# Substitutions in a minibinder for a DUF721 domain-containing protein

The target is a DUF721 domain-containing protein from the Parcubacteria group.

Target sequence: MGFSPIKYTLNRNIQSSGLQNQVDGARVIEIFALILKEVLGEEFNEKAKALYLKNRILTISVISSVTGQEIKLREVKIVEAINRKMEANLVERLRFLA

Starting binder sequence: SNYSREIAVAMNAIAQAFGEDDEEEKLVAPIFIFFNGGFGGVTAETALKALKKAKKKAKKKKTKEAREALPSLDFKEKELEELLA

In silico complex, binder last:
């Protein structure tokens, strides 16, 4: 609670430097694995892997199109959870490679 | 995570330079699948071919992001050439 304004200001400064895109992408990829486990269960961590974030679209490799469809059904929940944990509106949607 | 800091920096630089349309995505997807642990059985040879093509494309692009990705493309290309030697 006590450092909320400071933490927000620091995140905004990092975002403006360009370096933030590289840091945010790596963090979003790691956070996706955590959110996937929370929303769909740990077995999905062996079926889907976030690859990169660009233009607010998170691209995800999936073992099958069925896995992609199952994650897609929860897309809004997953995107909202990622952005909440990142404290920034970094992801708009998911895209799947099968 | 097997996602090291150095890999994260290089792969995100490449992502910022490419992947904006279907053609560019097909060009770089093997790179990301190989290095970031995706699915589909991409071999080192396939990823190396993709790196070489991506490097040629980046040299022709006039964007800041493409120019900034060239060191990362060179780094990963050299890494795969050493692996395959």
């Amino acid at each position: 609670m006590g450092f909320s304004p400071i933490k927000y200001t620091l995140n905004r400064n990092i975002q403006s430097s360009g370096l933030q895109n590289q840091v945010d992408g790596a963090r979003v990829i790691e956070i996706f694995a955590l959110i996937l486990k929370e929303v769909l269960g740990e077995e999905f961590n062996e079926k889907a892997k976030a690859l990169y974030l660009k233009n607010r679209i998170l691209t995800i490799s999936v073992i099958s199109s069925v896995t992609g469809q199952e994650i897609k059904l929860r897309e809004v929940k997953i995107v909202e959870a990622i952005n909440r944990k990142m404290e920034a509106n970094l992801v708009e949607r998911l895209r799947f490679l099968a | 995570s097997n996602y090291s800091r150095e890999i994260a920096v290089a792969m995100n630089a490449i992502a910022q330079a490419f992947g904006e349309d279907d053609e560019e995505e097909k060009l770089v997807a093997p790179i990301f699948i190989f290095f970031n642990g995706g699915f589909g059985g991409v071999t080192a040879e396939t990823a190396l071919k993709a790196l070489k093509k991506a490097k040629k494309k980046a040299k022709k692009k006039k964007t800041k992001e493409a120019r900034e990705a060239l060191p990362s493309l060179d780094f990963k290309e050299k890494e795969l050439e050493e692996l395959l030697a």

All structures and effects on binding described here come from computation rather than experiment.

## E to F at position 25, F to P at position 39

What follows from these substitutions in the binder's second helix and the loop after it?

They are predicted to destabilize the complex greatly, leaving no reliable pose. In the starting binder, E25 forms a salt bridge with target R95, while F39 rests against target E46–A48 and S61–I63. Losing either the charge or the ring could be responsible.

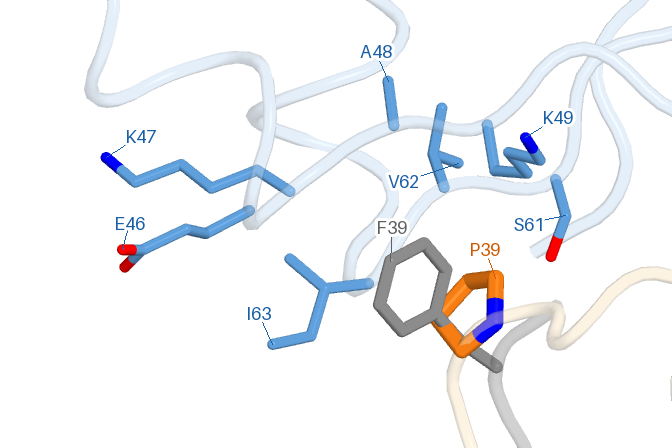
F to P at position 39, overlaid on the parent's pose near target E46–K49 and S61–I63, with the old side chain gray, the new one orange and target residues blue. The close-ups each come from a single predicted structure, whose polar contacts are dashed; the description keeps to bonds found in a majority of the models.

## Q to D at position 16, N to Q at position 36

How does the binder fare with one polar side chain shortened and another lengthened?

The pair is expected to help, and this variant becomes the parent sequence. In the first helix, D16 loses the hydrogen bonds Q16 made to target L53 and K54, though binder N12 now bonds to the L53 backbone. The longer Q36 keeps the loop's hydrogen bond to the target L51 backbone and adds packing against that residue.

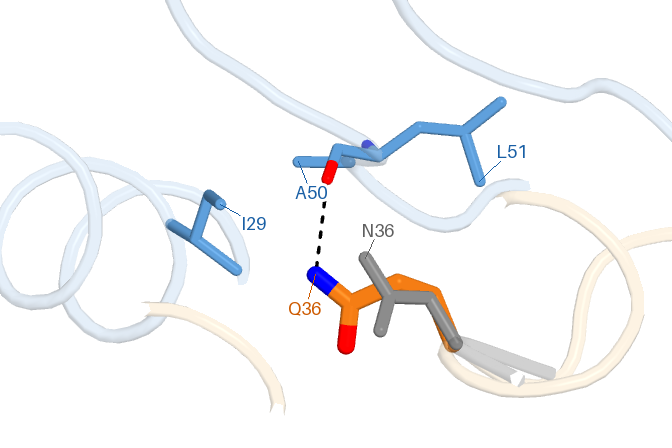
N to Q at position 36, with target I29, A50 and L51.

## P to R at position 30

What does arginine do in place of this second-helix proline?

It is predicted to destabilize the complex sharply. Neither residue holds a steady contact with the target, and binder V28 and Q36 even gain contacts, so the contacts do not explain the result.

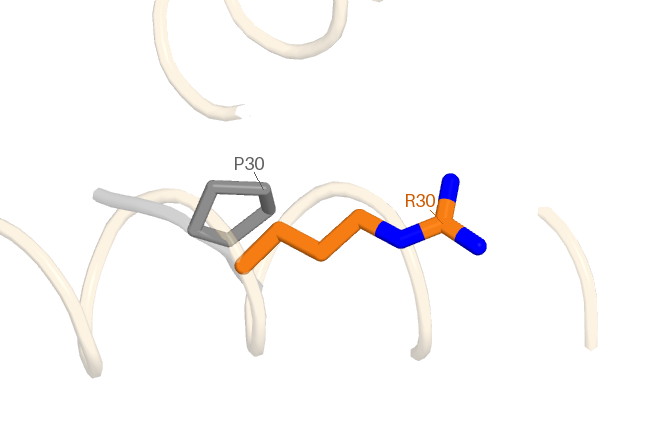
P to R at position 30, with no target residue close enough to draw.

## F to P at position 39

What is the effect of this loop substitution alone?

It is expected to hurt badly, and no dependable pose emerges. Proline probably cannot cover the target surface that F39 spans around E46–A48 and S61–I63, and it may also constrain the loop.

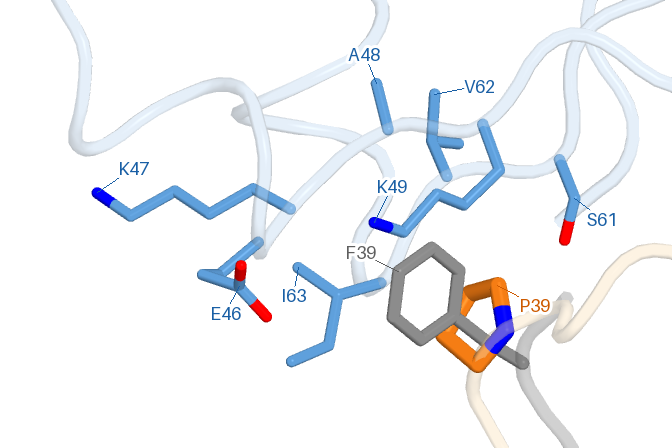
F to P at position 39, overlaid on the parent's pose near target E46–K49 and S61–I63.

## R to Q at position 5, M to I at position 11, E to Q at position 25

What happens when two helical charges become neutral and a methionine becomes isoleucine?

Together they are predicted to destabilize the complex severely, with no trustworthy pose. Binder R5 pairs with target E30, despite lying near the positive R27, and binder E25 pairs with target R95. Glutamine can form neither salt bridge, a plausible cause. Binder M11 only grazes target L51, but its replacement may contribute.

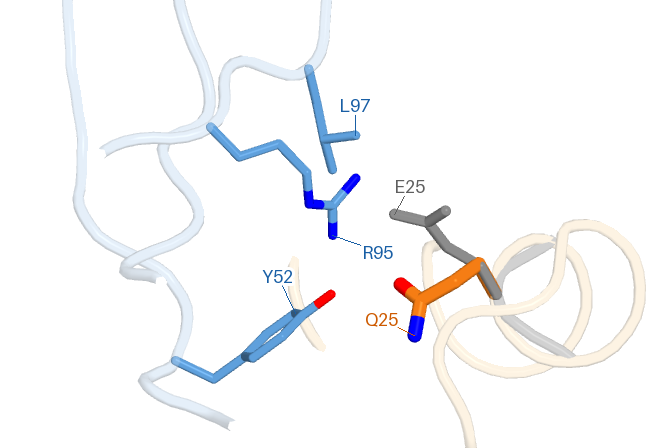
E to Q at position 25, overlaid on the parent's pose near target Y52, R95 and L97.

## G to P at position 19, E to D at position 20, I to L at position 33

How do two loop substitutions combine with one in the second helix?

The variant is expected to hurt considerably. Binder L33 packs more closely on target L51, and binder E24 gains contacts with target Y52 and K54. However, the shorter D20 loses its salt bridge to K54, and binder E25 loses its own to target R95. P19, like the glycine, only brushes K54 but may reshape the loop.

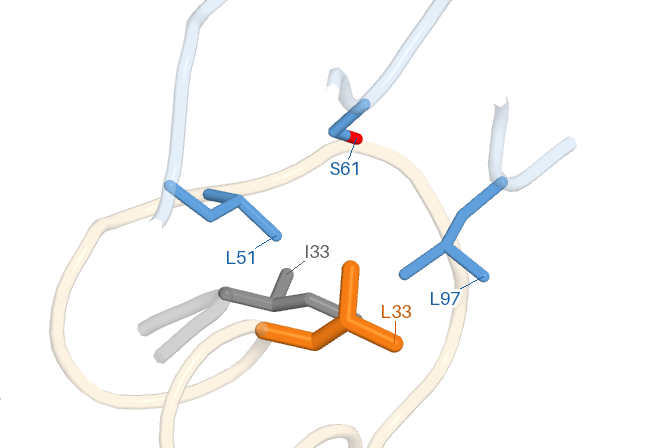
I to L at position 33, with target L51, S61 and L97.

## V to I at position 9, E to D at position 20, E to T at position 25

What comes of enlarging a first-helix residue while shortening both glutamates?

This is predicted to destabilize the complex, and the pose shifts. Binder D20 keeps the salt bridge to target K54, while T25 trades its salt bridge for hydrogen bonds to target Y52 and R95. The first helix seems to pay: I9 only skims target Q22, and binder R5 and A8 lose their hold on target E30 and A26.

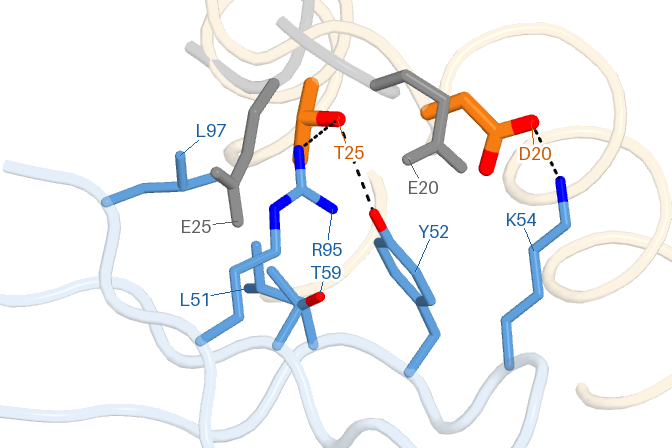
E to T at position 25 and E to D at position 20, with the old binder overlaid on the new pose near target Y52, K54 and R95.

## A to I at position 13, I to V at position 33, G to N at position 38

What do these changes of size in two helices and a loop bring?

They are expected to help, and all three enter the parent sequence. Binder I13 packs against target Q22 as alanine did, perhaps with more nonpolar surface. V33 and N38 make little or no contact. Binder E25 gains packing on target L97, while F39 loses its backbone hydrogen bond to target S61. No single substitution can be credited.

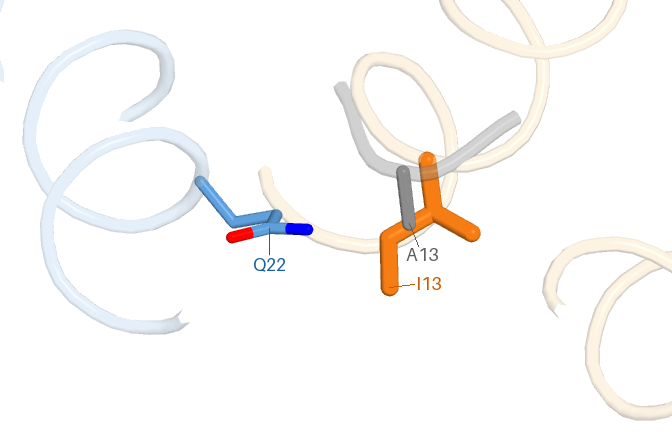
A to I at position 13, with target Q22.

## V to Y at position 9, F to E at position 18

What if the first helix gains a ring and the following loop loses one?

A large destabilization of the complex is predicted, and the pose becomes uncertain. Binder V9 lightly touches target Q22 and A26, where tyrosine may be too bulky. F18 bonds to target K54 through its backbone, so its ring may matter indirectly, by supporting the loop.

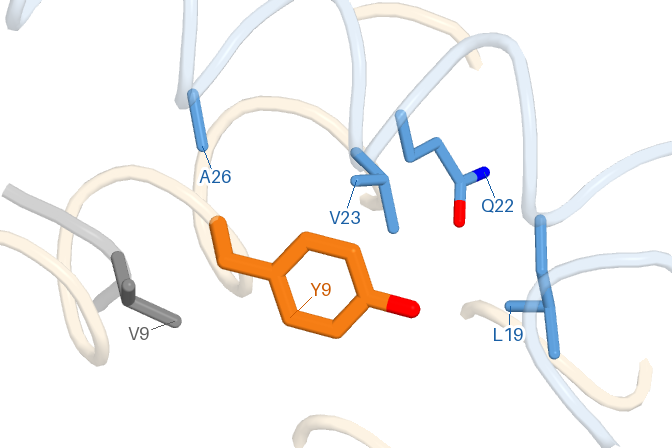
V to Y at position 9, with target L19, Q22, V23 and A26.

## R to Y at position 5, V to Y at position 9, E to G at position 20

How does the binder respond to two first-helix tyrosines and a loop glycine?

The combination is expected to hurt greatly and yields no convincing pose. It removes the charges that pair binder R5 with target E30 and binder E20 with target R95. Crowding by binder Y9 is also possible.

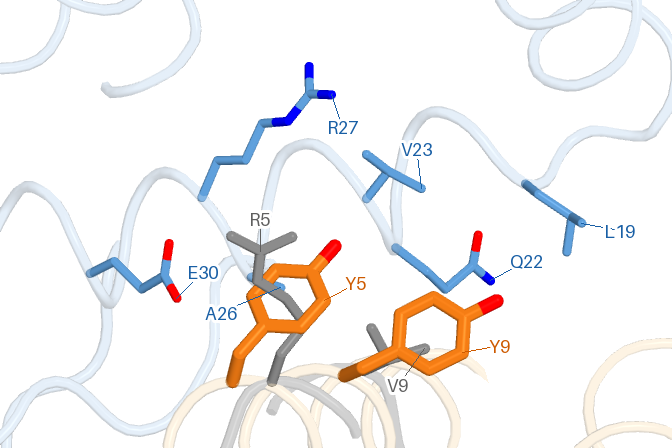
R to Y at position 5 and V to Y at position 9, with target Q22, A26, R27 and E30.

## P to R at position 30

What does this substitution do in the current parent sequence?

It is again predicted to destabilize the complex strongly, now without a reliable pose. Since binder P30 has no lasting target contact, it may matter for the binder's own shape.

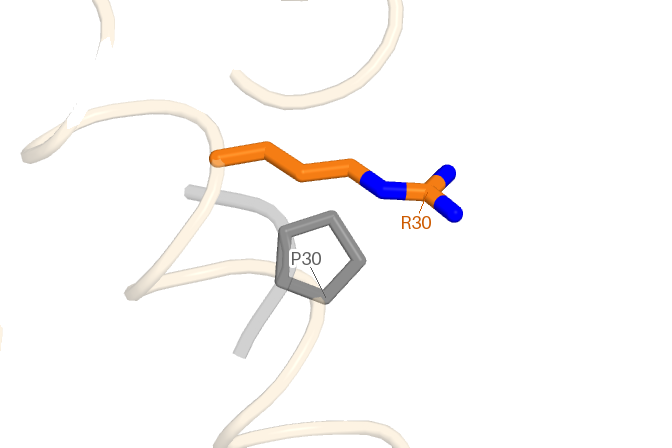
P to R at position 30, with no target residue within drawing range.

## N to T at position 12, E to Y at position 20, F to Y at position 39

What is the effect of three hydroxyl-bearing side chains?

They are expected to hurt severely, leaving the pose unresolved. Binder N12 packs on target G25 and Y52 and bonds to the L53 backbone, which threonine may not reach. Binder Y20 cannot form a salt bridge with target R95. Y39 retains a ring, and its own effect is unknown.

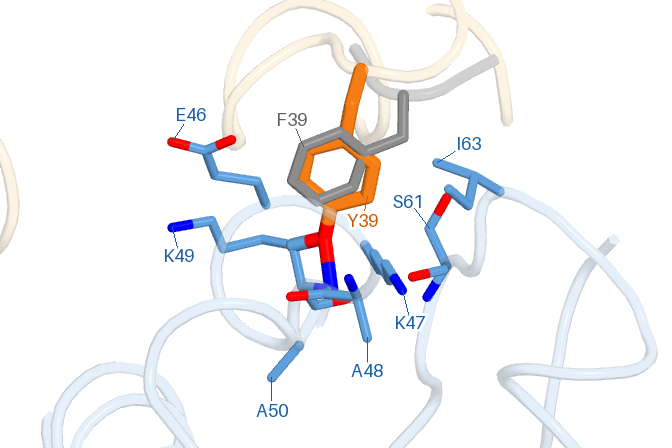
F to Y at position 39, with target E46–A50, S61 and I63.

## F to N at position 32

What happens when this second-helix ring becomes a small amide?

The complex is predicted to be greatly destabilized, with no credible pose. Binder F32 lies against target L51 and Y52. Asparagine is probably too small and polar to cover that hydrophobic patch.

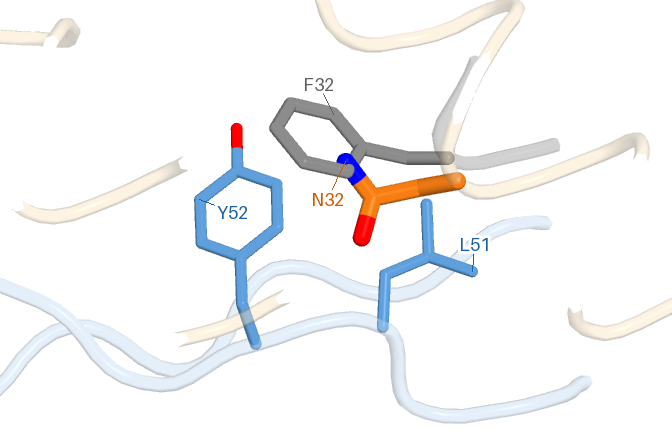
F to N at position 32, with target L51 and Y52.

## M to L at position 11, E to D at position 20, F to K at position 39

How do two conservative substitutions fare alongside a loop lysine?

They are expected to hurt a great deal. Binder L11 remains marginal to the interface, D20 loses the salt bridge to target R95, and K39 gives up the packing on target E46–K49. New hydrogen bonds from binder D16, E25 and N38 apparently cannot compensate.

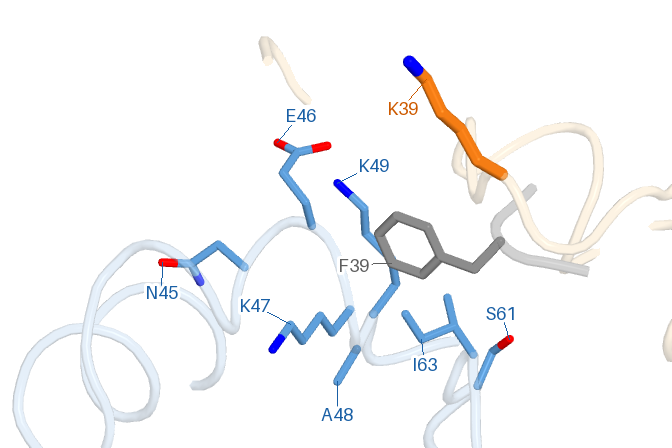
F to K at position 39, with target N45–K49, S61 and I63.

## E to H at position 20, Q to E at position 36, F to H at position 39

What do two histidines and a glutamate do in the binder's loops?

They are predicted to destabilize the complex heavily, and no clear pose remains. Binder H20 lacks the negative charge that suits target R95, and H39 offers a smaller, more polar ring. Binder E36 lacks the amide that probably donates a hydrogen bond to the target L51 backbone. Any of these could matter.

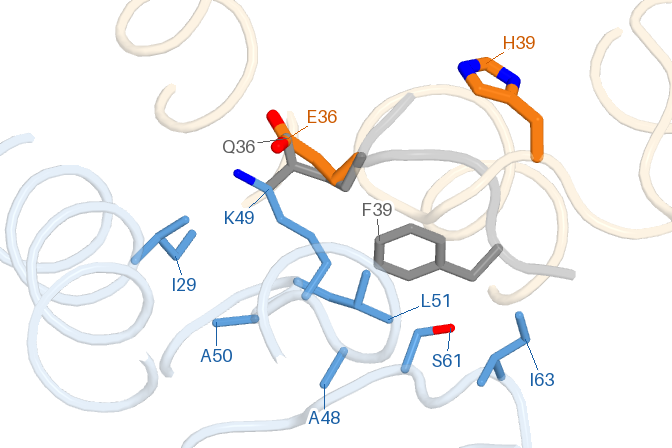
F to H at position 39 and Q to E at position 36, overlaid on the parent's pose near target A48–L51, S61 and I63.

## D to Q at position 16

What does returning to the starting residue do?

It is predicted to stabilize the complex and is carried forward. D16 only grazes target Q22 and K54, whereas the longer Q16 packs against both and donates a hydrogen bond to the L53 backbone. This suggests that the earlier paired gain came from binder Q36, although the background has since changed.

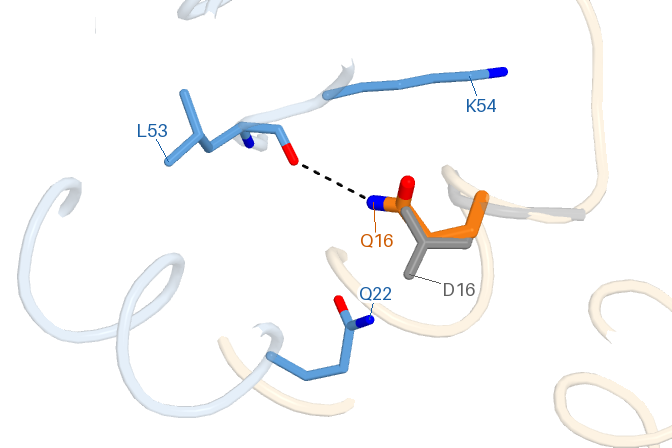
D to Q at position 16, with target Q22, L53 and K54.

## E to G at position 20

What happens when only this loop side chain is removed?

The substitution is expected to hurt badly. Binder E20 hydrogen-bonds to target Y52 and forms a salt bridge with R95, while glycine merely brushes target K54. Lost polar contacts and a looser loop are both plausible causes.

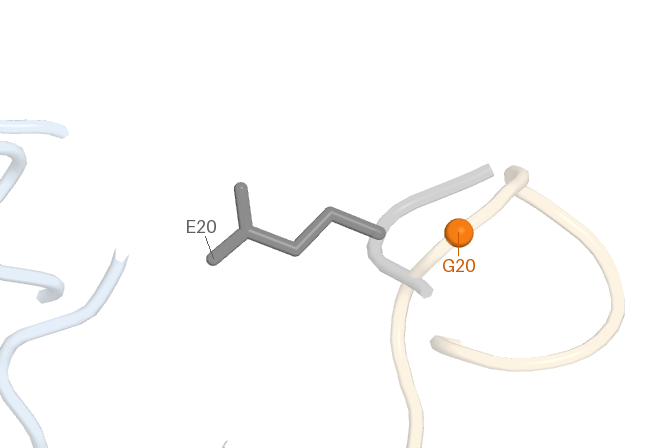
E to G at position 20, with the old binder overlaid on the new pose and no target residue near enough to draw.

## E to D at position 20, F to K at position 39, L to F at position 73

How do these loop substitutions combine with one in the fourth helix?

They are predicted to destabilize the complex greatly, giving no dependable pose. Binder D20 may fall short of target Y52 and R95, and K39 removes the ring from target E46–K49. Binder L73 has no steady target contact, so any effect there is probably indirect.

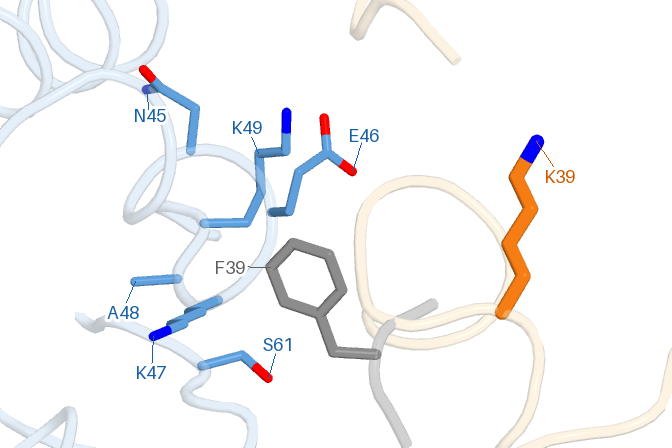
F to K at position 39, overlaid on the parent's pose near target N45–K49 and S61.

## The best design and what the target favors

The best design carries I13, V33, Q36 and N38, with the original Q16 restored. It is predicted to form a much more stable complex than the starting binder, with a confidently modelled interface.

Final binder sequence: SNYSREIAVAMNIIAQAFGEDDEEEKLVAPIFVFFQGNFGGVTAETALKALKKAKKKAKKKKTKEAREALPSLDFKEKELEELLA

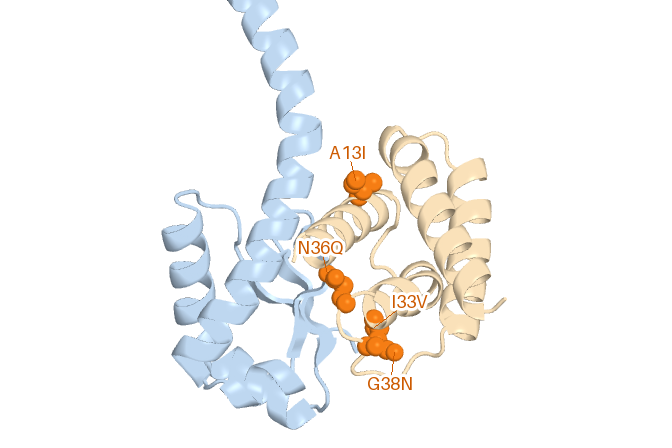
The whole final complex, with the target pale blue, the binder pale orange and side chains that differ from the start as orange spheres.

The predictions favor phenylalanine at binder positions 32 and 39, covering target L51 and Y52 and target E46–K49, respectively. They also favor amides at binder N12, Q16 and Q36, which reach the target's strand backbone at L53 and L51. Complementary charges complete the interface: binder E20 and E25 face target R95, and binder R5 faces target E30. Binder A8 and I13 add nonpolar packing on target A26 and Q22.

Substitutions tested alone argue against proline at binder position 39, asparagine at 32, glycine at 20, aspartate at 16 and arginine at 30, even though position 30 makes no steady target contact. Evidence from combined substitutions is less certain, but it cautions against tyrosine at 9, shortening E20, and replacing R5, N12, F18 or E25.